The target is an ArpU family transcriptional regulator, or possibly one domain of it. The site is a mostly helical surface with adjoining loops, where charged and hydrophobic side chains sit close together.

Target sequence: MVLDEIETARRAYYFLKSYKSLHTLAERKNERGAFKDKAVELVTEIEAYRDNLDEVKREIFANLFTKKPKETKKLCDLYKVLCVDKIEYRHLKTEILLDFAKSYRKGALLVYKT

The binder is a nanobody, which starts as: EVQLVESGGGLVKPGGSLRLSCAASGRTFRFYNVAWFRQAPGKEREFVSAITSGGSTKYADSVKGRFTISRDNAKNSLYLQMNSLRAEDTAVYYCAARFRTTNLDDPRFYDYWGQGTLVTVSS

Co-folded model of the target and the binder:
């Protein structure tokens, strides 16, 4: 079996882009039910993964997916703060997505080539 | 993707020293945690030492005080200085790379491996 890295990273990216919606649902105080419970579970799992990354990777992950809009840095500022260049950032972003997919729910997001 | 190639193995007498090198490829080596593992004939692969991307080190109890791990990110290289070698250190030594900083002593969590370099400690 050969991992499809492009499709795996894409699936992980779109899943992680749902964080903000999940977080909003998870924080509703007067709402109960299976959907809220699932949102809390997913948000907890995503935040646990983020918080286990080292500083540079954690900041990239947070800037992409978990920061509030007003806290998000422009890429040019992010590169300076993290002391990374554009090429390193591009590779790290892909590697973070693949690492997340490999670790999340025992590989639930992995895509294999046929 | 990171590719790893070990070198520096050979035959050495007990009490001698040897320095292993691991050449890494790729633009993101400096962001990986890297480690040395070893496997003697008929035995399980065992942890030797690790160094994180931030420079923190860990050693197996059996090698503490005798082995020193280091890295040079500018040269995309990982090193293992082995002093006071014993017959029990005879093994194939592997370098490995892991993206996250957890479970650094568990070979099941490493994504990238070199081919190995043989170290023989014998009279």
């Amino acid at each position: 079996m050969v991992l499809d890295e492009i499709e795996t990273a894409r699936r992980a990216y779109y899943f992680l882009k749902s964080y903000k919606s999940l977080h909003t649902l998870a924080e509703r105080k007067n709402e109960r039910g299976a959907f809220k419970d699932k949102a809390v579970e997913l948000v907890t799992e995503i935040e646990a993964y983020r918080d286990n990354l080292d500083e540079v990777k954690r900041e990239i992950f947070a800037n992409l997916f978990t920061k509030k809009p007003k806290e998000t840095k422009k890429l040019c500022d992010l590169y300076k703060v993290l002391c990374v260049d554009k090429i390193e950032y591009r590779h790290l972003k892909t590697e973070i997505l693949l690492d997340f997919a490999k670790s999340y729910r025992k590989g639930a997001l992995l895509v294999y080539k046929t | 993707e990171v590719q790893l190639v070990e070198s520096g193995g050979g035959l050495v007498k007990p009490g001698g020293s040897l320095r292993l090198s691991c050449a890494a490829s790729g633009r993101t080596f400096r962001f990986y945690n890297v480690a040395w593992f070893r496997q003697a004939p008929g035995k399980e692969r065992e942890f030797v030492s690790a160094i994180t991307s931030g420079g923190s080190t860990k050693y197996a109890d059996s090698v503490k005080g005798r082995f020193t791990i280091s890295r040079d990110n500018a040269k995309n290289s990982l090193y293992l200085q082995m002093n006071s070698l014993r017959a029990e250190d005879t093994a194939v030594y592997y370098c490995a790379a892991r993206f996250r900083t957890t479970n650094l002593d568990d070979p099941r969590f490493y994504d990238y491996w070199g081919q190995g370099t043989l170290v023989t400690v014998s009279s």

All structures and binding effects here are computed predictions, not experimental measurements. Residues are numbered sequentially along each chain, not by an antibody scheme. Each trial edits the parent, meaning the best nanobody so far.

What does T to S at position 102 do? In the binder's third binding loop, CDR3, T102 only grazes target N52. Predicted binding is weaker. Serine hydrogen-bonds to N52, but binder R27 loses its salt bridge to target D85, which may outweigh that gain.

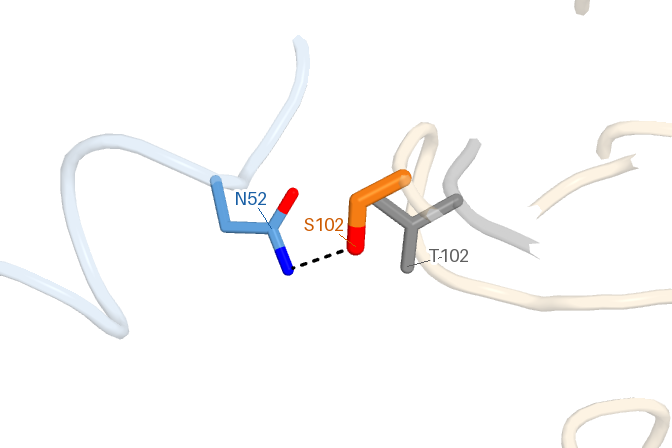
T to S at position 102 beside target N52, with the old side chain gray, the new one orange and the target blue. Here and below, any dashes link polar atoms that lie close in one sampled model; some don't hold up in repeat predictions, and the text doesn't count them.

How about F to V at position 99? This CDR3 ring rests against target K57, L92, E95, I96 and D99, while its backbone hydrogen-bonds to K57. Predicted binding is far weaker, and no reliable bound structure emerges. Valine is probably too short to span that patch.

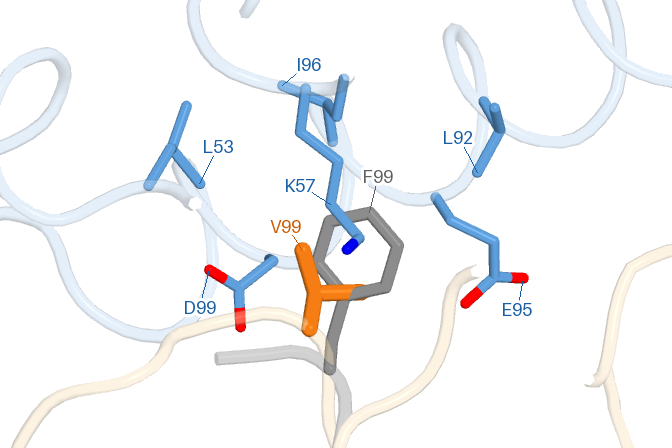
F to V at position 99, with target L53, K57, L92, E95, I96 and D99.

What happens with F to W at position 31, S to T at position 53 and F to E at position 99? In CDR1, F31 contacts target V56, V84, E88 and L92. In CDR2, S53 hydrogen-bonds to target D54, while F99 covers its patch. Predicted binding weakens sharply, leaving the nanobody's placement uncertain. Target E95 and D99 may repel the glutamate, though the edits cannot be separated.

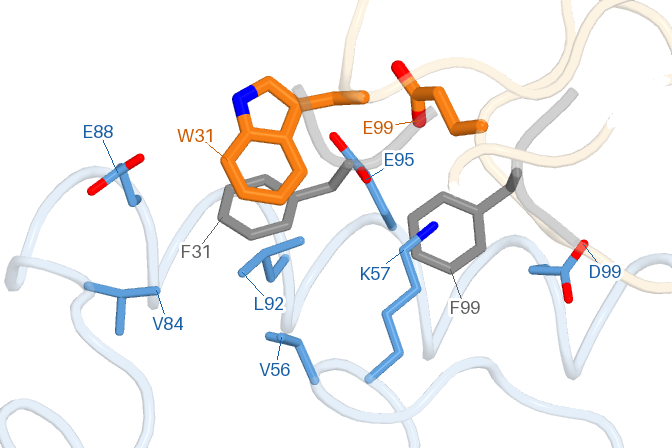
F to W at position 31 and F to E at position 99, with target residues including V84, L92, E95 and D99.

And F to I at position 31 alone? Besides its ring contacts, F31 makes a backbone hydrogen bond to target K57. The result is much weaker predicted binding, with no dependable pose. Isoleucine is also hydrophobic, so the ring's size and shape probably matter.

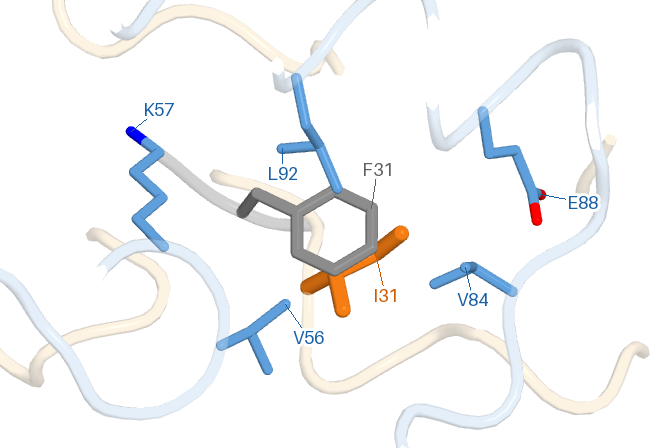
F to I at position 31, with target V56, K57, V84, E88 and L92.

What comes of T to F at position 28, N to S at position 33 and T to S at position 101? In CDR1, T28 touches target H91 and L92 and hydrogen-bonds to E95, while N33 has no consistent partner. In CDR3, T101 brushes target D54.

Predicted binding is stronger, and this design becomes the parent. F28 lies against target I87, E88 and H91, and S101 hydrogen-bonds to target D54, while S33 remains unengaged. Binder R27 adds a salt bridge to target E88, and binder Y32 a hydrogen bond to target H91. Both packing and polar contacts may contribute.

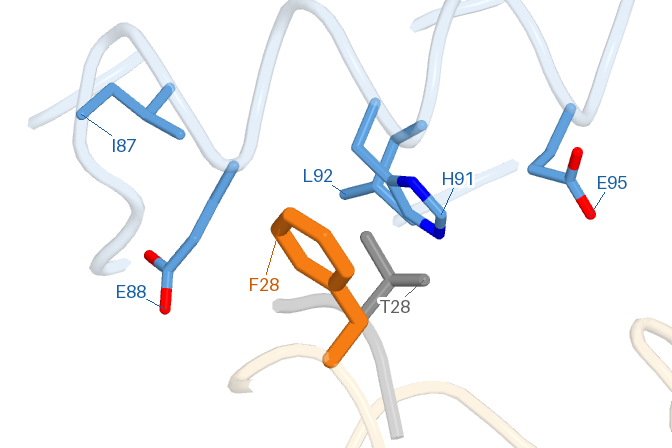
T to F at position 28, with target I87, E88, H91, L92 and E95.

How do R to G at position 27, F to S at position 28 and R to F at position 100 fare? R27 pairs with target D85 and E88, beside the F28 ring. In CDR3, R100 lies along target Y49 and L53 and pairs with D99. Predicted binding is far weaker, and the complex cannot be placed reliably. Removing a ring and both positive charges from this acidic site is a plausible cause.

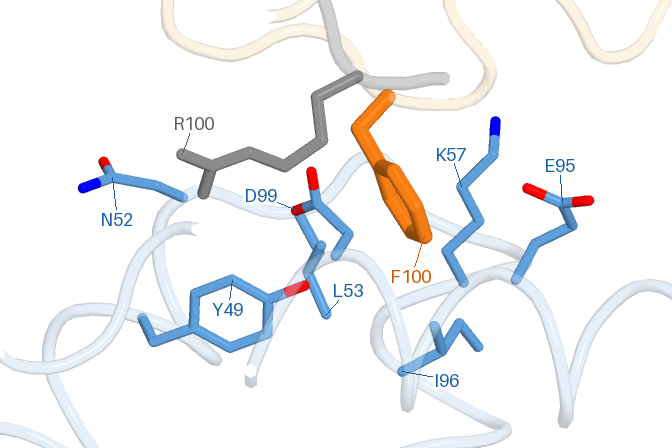
R to F at position 100, with target residues including Y49, L53 and D99.

What about Y to F at position 32? This CDR1 tyrosine hydrogen-bonds to target H91 and E95. Without its hydroxyl, predicted binding is much weaker. The ring still meets E95, but both bonds vanish, suggesting that the polar tip is important.

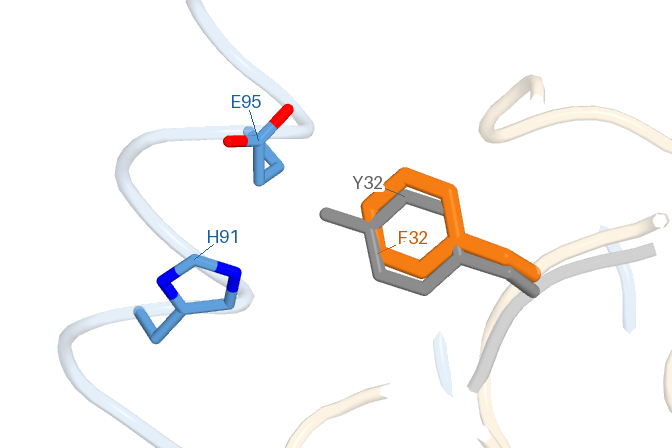
Y to F at position 32, with target H91 and E95.

What follows from R to F at position 27? This CDR1 arginine touches target I87 and forms salt bridges with D85 and E88. Predicted binding weakens. Phenylalanine finds no lasting contact, and binder F28, Y32 and D111 each lose an interaction. The acidic pair seems to favor a positive partner.

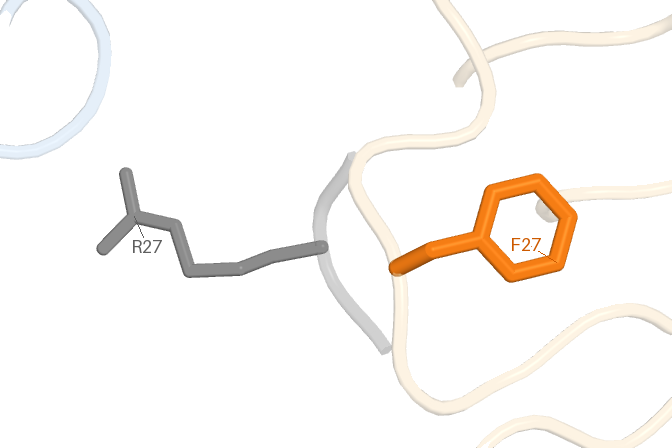
R to F at position 27, with the old binder laid onto the new pose and no target residue close enough to draw.

What if F to L at position 31, S to D at position 53 and F to T at position 99 come together? Both rings contact target L92, and S53 bonds to target D54. Predicted binding is far weaker, with no trustworthy arrangement to inspect. Lost ring packing and an acid next to D54 could both contribute.

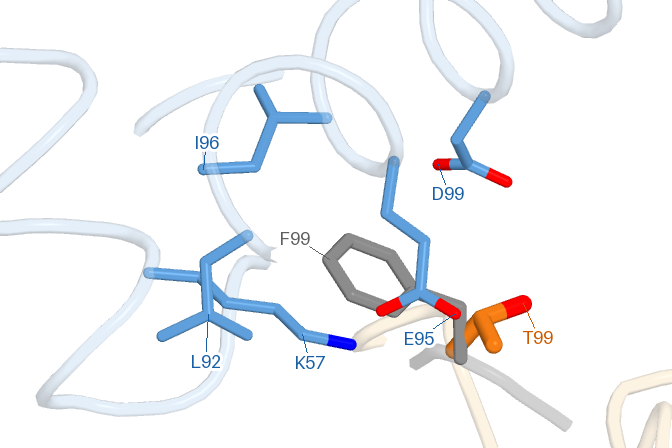
F to T at position 99, with target K57, L92, E95, I96 and D99.

How about R to W at position 30, F to L at position 99 and S to K at position 101? In CDR1, R30 hydrogen-bonds to the target's C83 backbone and pairs with E88. F99 covers the patch around target I96, and S101 bonds to target D54. Much weaker predicted binding follows. The pose is uncertain, so contacts cannot show which edit is responsible.

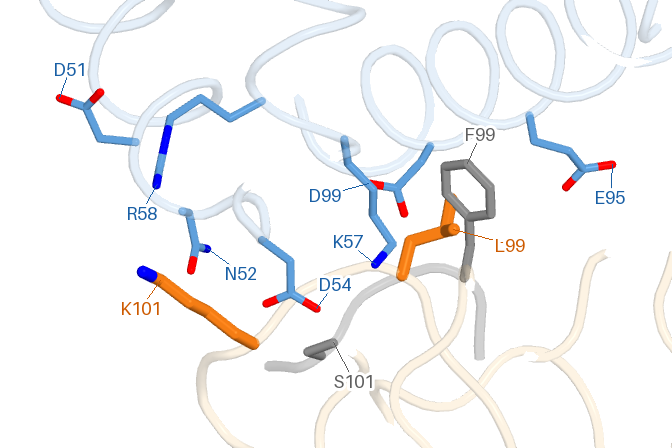
F to L at position 99 and S to K at position 101, with target residues including D54, K57, E95 and D99.

What does D to Y at position 111 change? This CDR3 aspartate forms a salt bridge with target K102. Predicted binding comes out weaker. Tyrosine leans against the lysine, but that apparently does not replace the charge pairing.

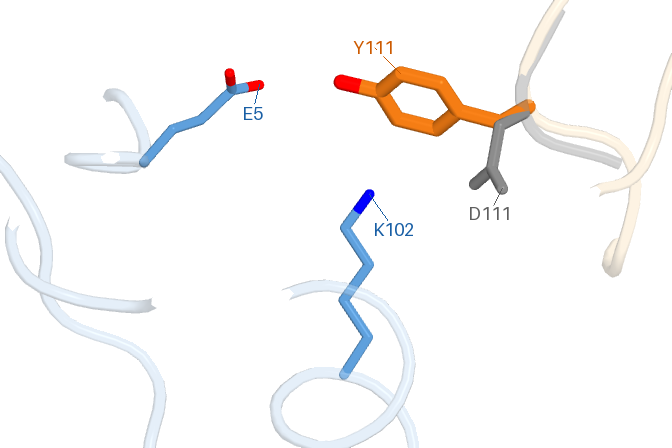
D to Y at position 111, with target E5 and K102.

And S to M at position 53? The serine hydrogen-bonds to target D54. Predicted binding grows stronger, and the edit joins the parent. Methionine nestles against D54, and binder R27 gains packing with target E88. The longer side chain's surface contact may be worth more than a hydrogen bond that competes with water.

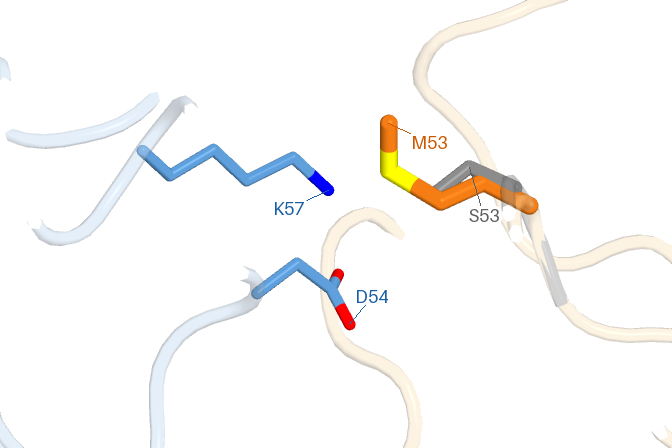
S to M at position 53, with target D54 and K57.

Where do Y to F at position 32, F to S at position 99 and Y to D at position 112 lead? Y32 and CDR3's Y112 both hydrogen-bond to target E95, which F99 also touches. Predicted binding is far weaker. F32 and D112 make no stable contact, and S99 keeps only the backbone bond to target K57. Stripping partners from around E95 probably explains much of the loss.

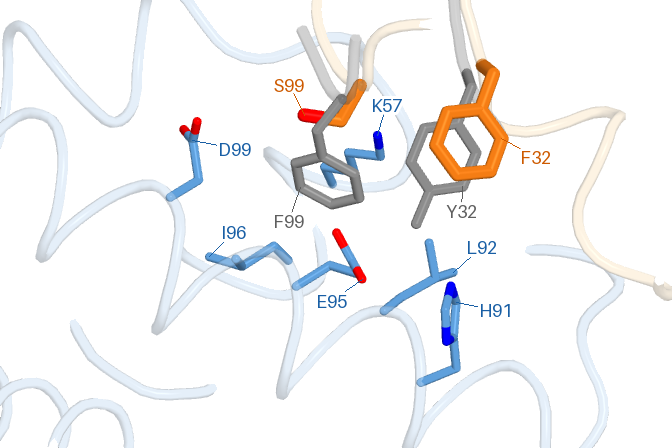
F to S at position 99 and Y to F at position 32, with target residues including K57, H91 and E95.

What is the effect of R to G at position 100? The arginine contacts target Y49 and L53 and pairs with D99. Predicted binding is weaker. Glycine hardly reaches D99, and binder Y112 loses its bond to target E95. Both length and charge probably help here.

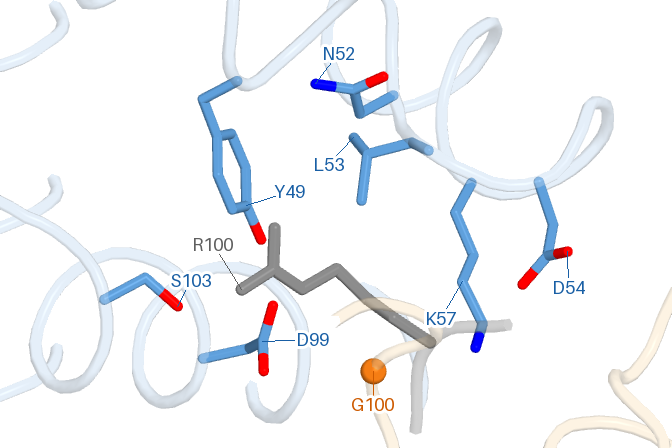
R to G at position 100, with target residues including Y49, L53 and D99.

How does F to T at position 28 play out? The ring covers target I87, E88 and H91. Restoring the starting residue makes predicted binding weaker. Threonine touches only H91, and binder Y32 loses its bond to that histidine. This isolates a benefit from F28, probably its broader packing surface.

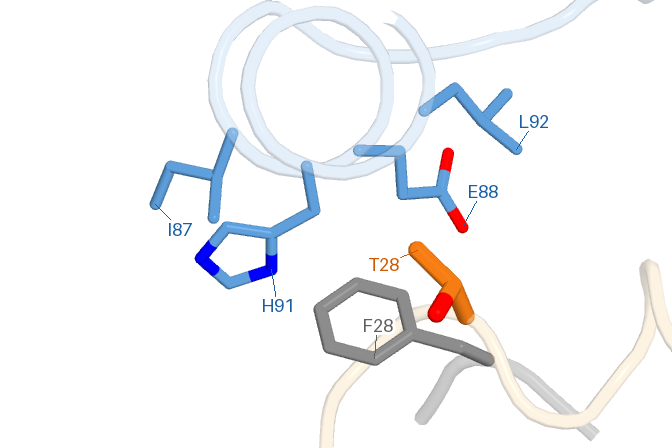
F to T at position 28, with target I87, E88, H91 and L92.

What about R to I at position 30? The arginine links the target's C83 backbone and E88. Weaker predicted binding results. Isoleucine holds no steady contact, presumably because its short, nonpolar side chain can supply neither interaction.

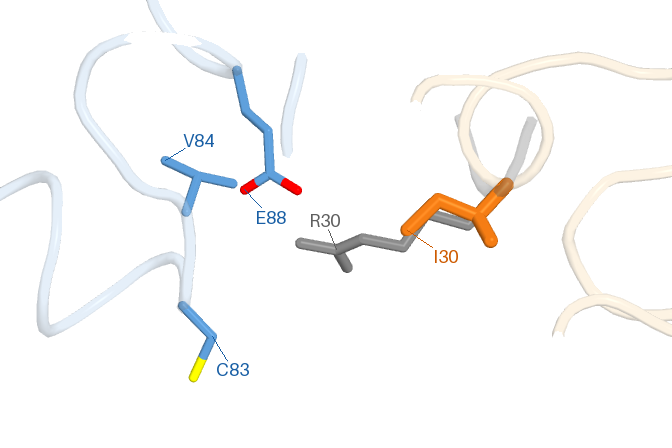
R to I at position 30, with target C83, V84 and E88.

What happens with F to I at position 28, R to G at position 100 and S to T at position 101? F28 covers target I87, E88 and H91, R100 pairs with target D99, and S101 bonds to target D54. Predicted binding is much weaker. I28 meets target E88, H91 and L92, but G100 and T101 only skim the surface, and binder Y32 and Y112 each lose a hydrogen bond. The losses probably add up.

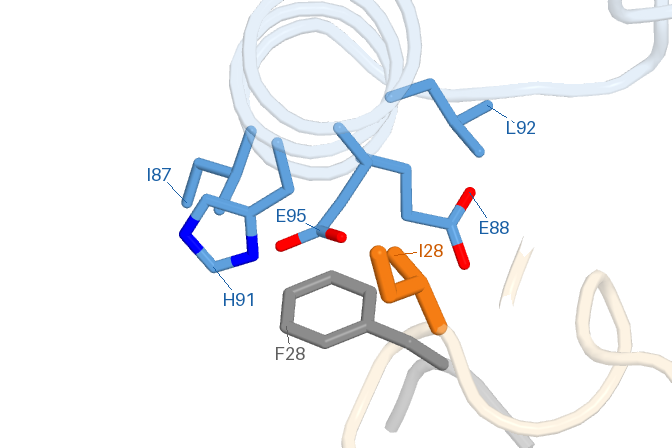
F to I at position 28, with target I87, E88, H91, L92 and E95.

The best design carries T to F at position 28, N to S at position 33, S to M at position 53 and T to S at position 101. Its predicted binding is far stronger than the starting nanobody's, and its interface is modelled with confidence.

Final sequence: EVQLVESGGGLVKPGGSLRLSCAASGRFFRFYSVAWFRQAPGKEREFVSAITMGGSTKYADSVKGRFTISRDNAKNSLYLQMNSLRAEDTAVYYCAARFRSTNLDDPRFYDYWGQGTLVTVSS

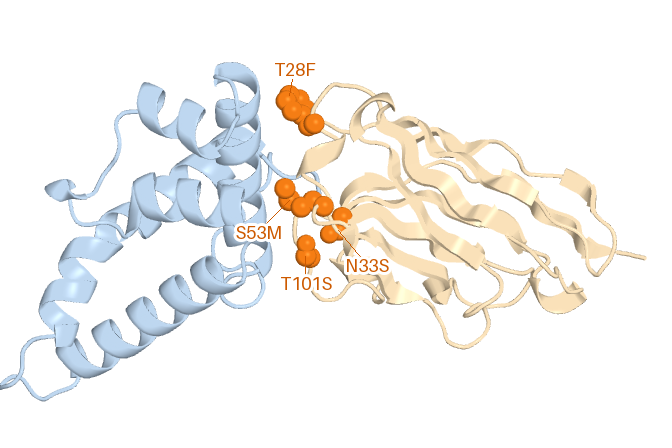
The whole final complex, with the target pale blue, the binder pale orange and side chains that differ from the start as orange spheres.

For this target, the predictions favor phenylalanine at binder positions 28, 31 and 99, covering the surface around target I87, L92 and I96. They also favor matched charges: arginines at 27 and 30 for the acidic patch at target D85 and E88, arginine at 100 for target D99, and aspartate at 111 for target K102. Position 32 is best left a tyrosine, for target H91 and E95. Beside target D54, methionine is preferred to serine at 53. Binder S101 and Y112 add hydrogen bonds, though neither is tested alone.

The predictions argue against shrinking the rings, dropping the Y32 hydroxyl or trading salt bridges for uncharged side chains.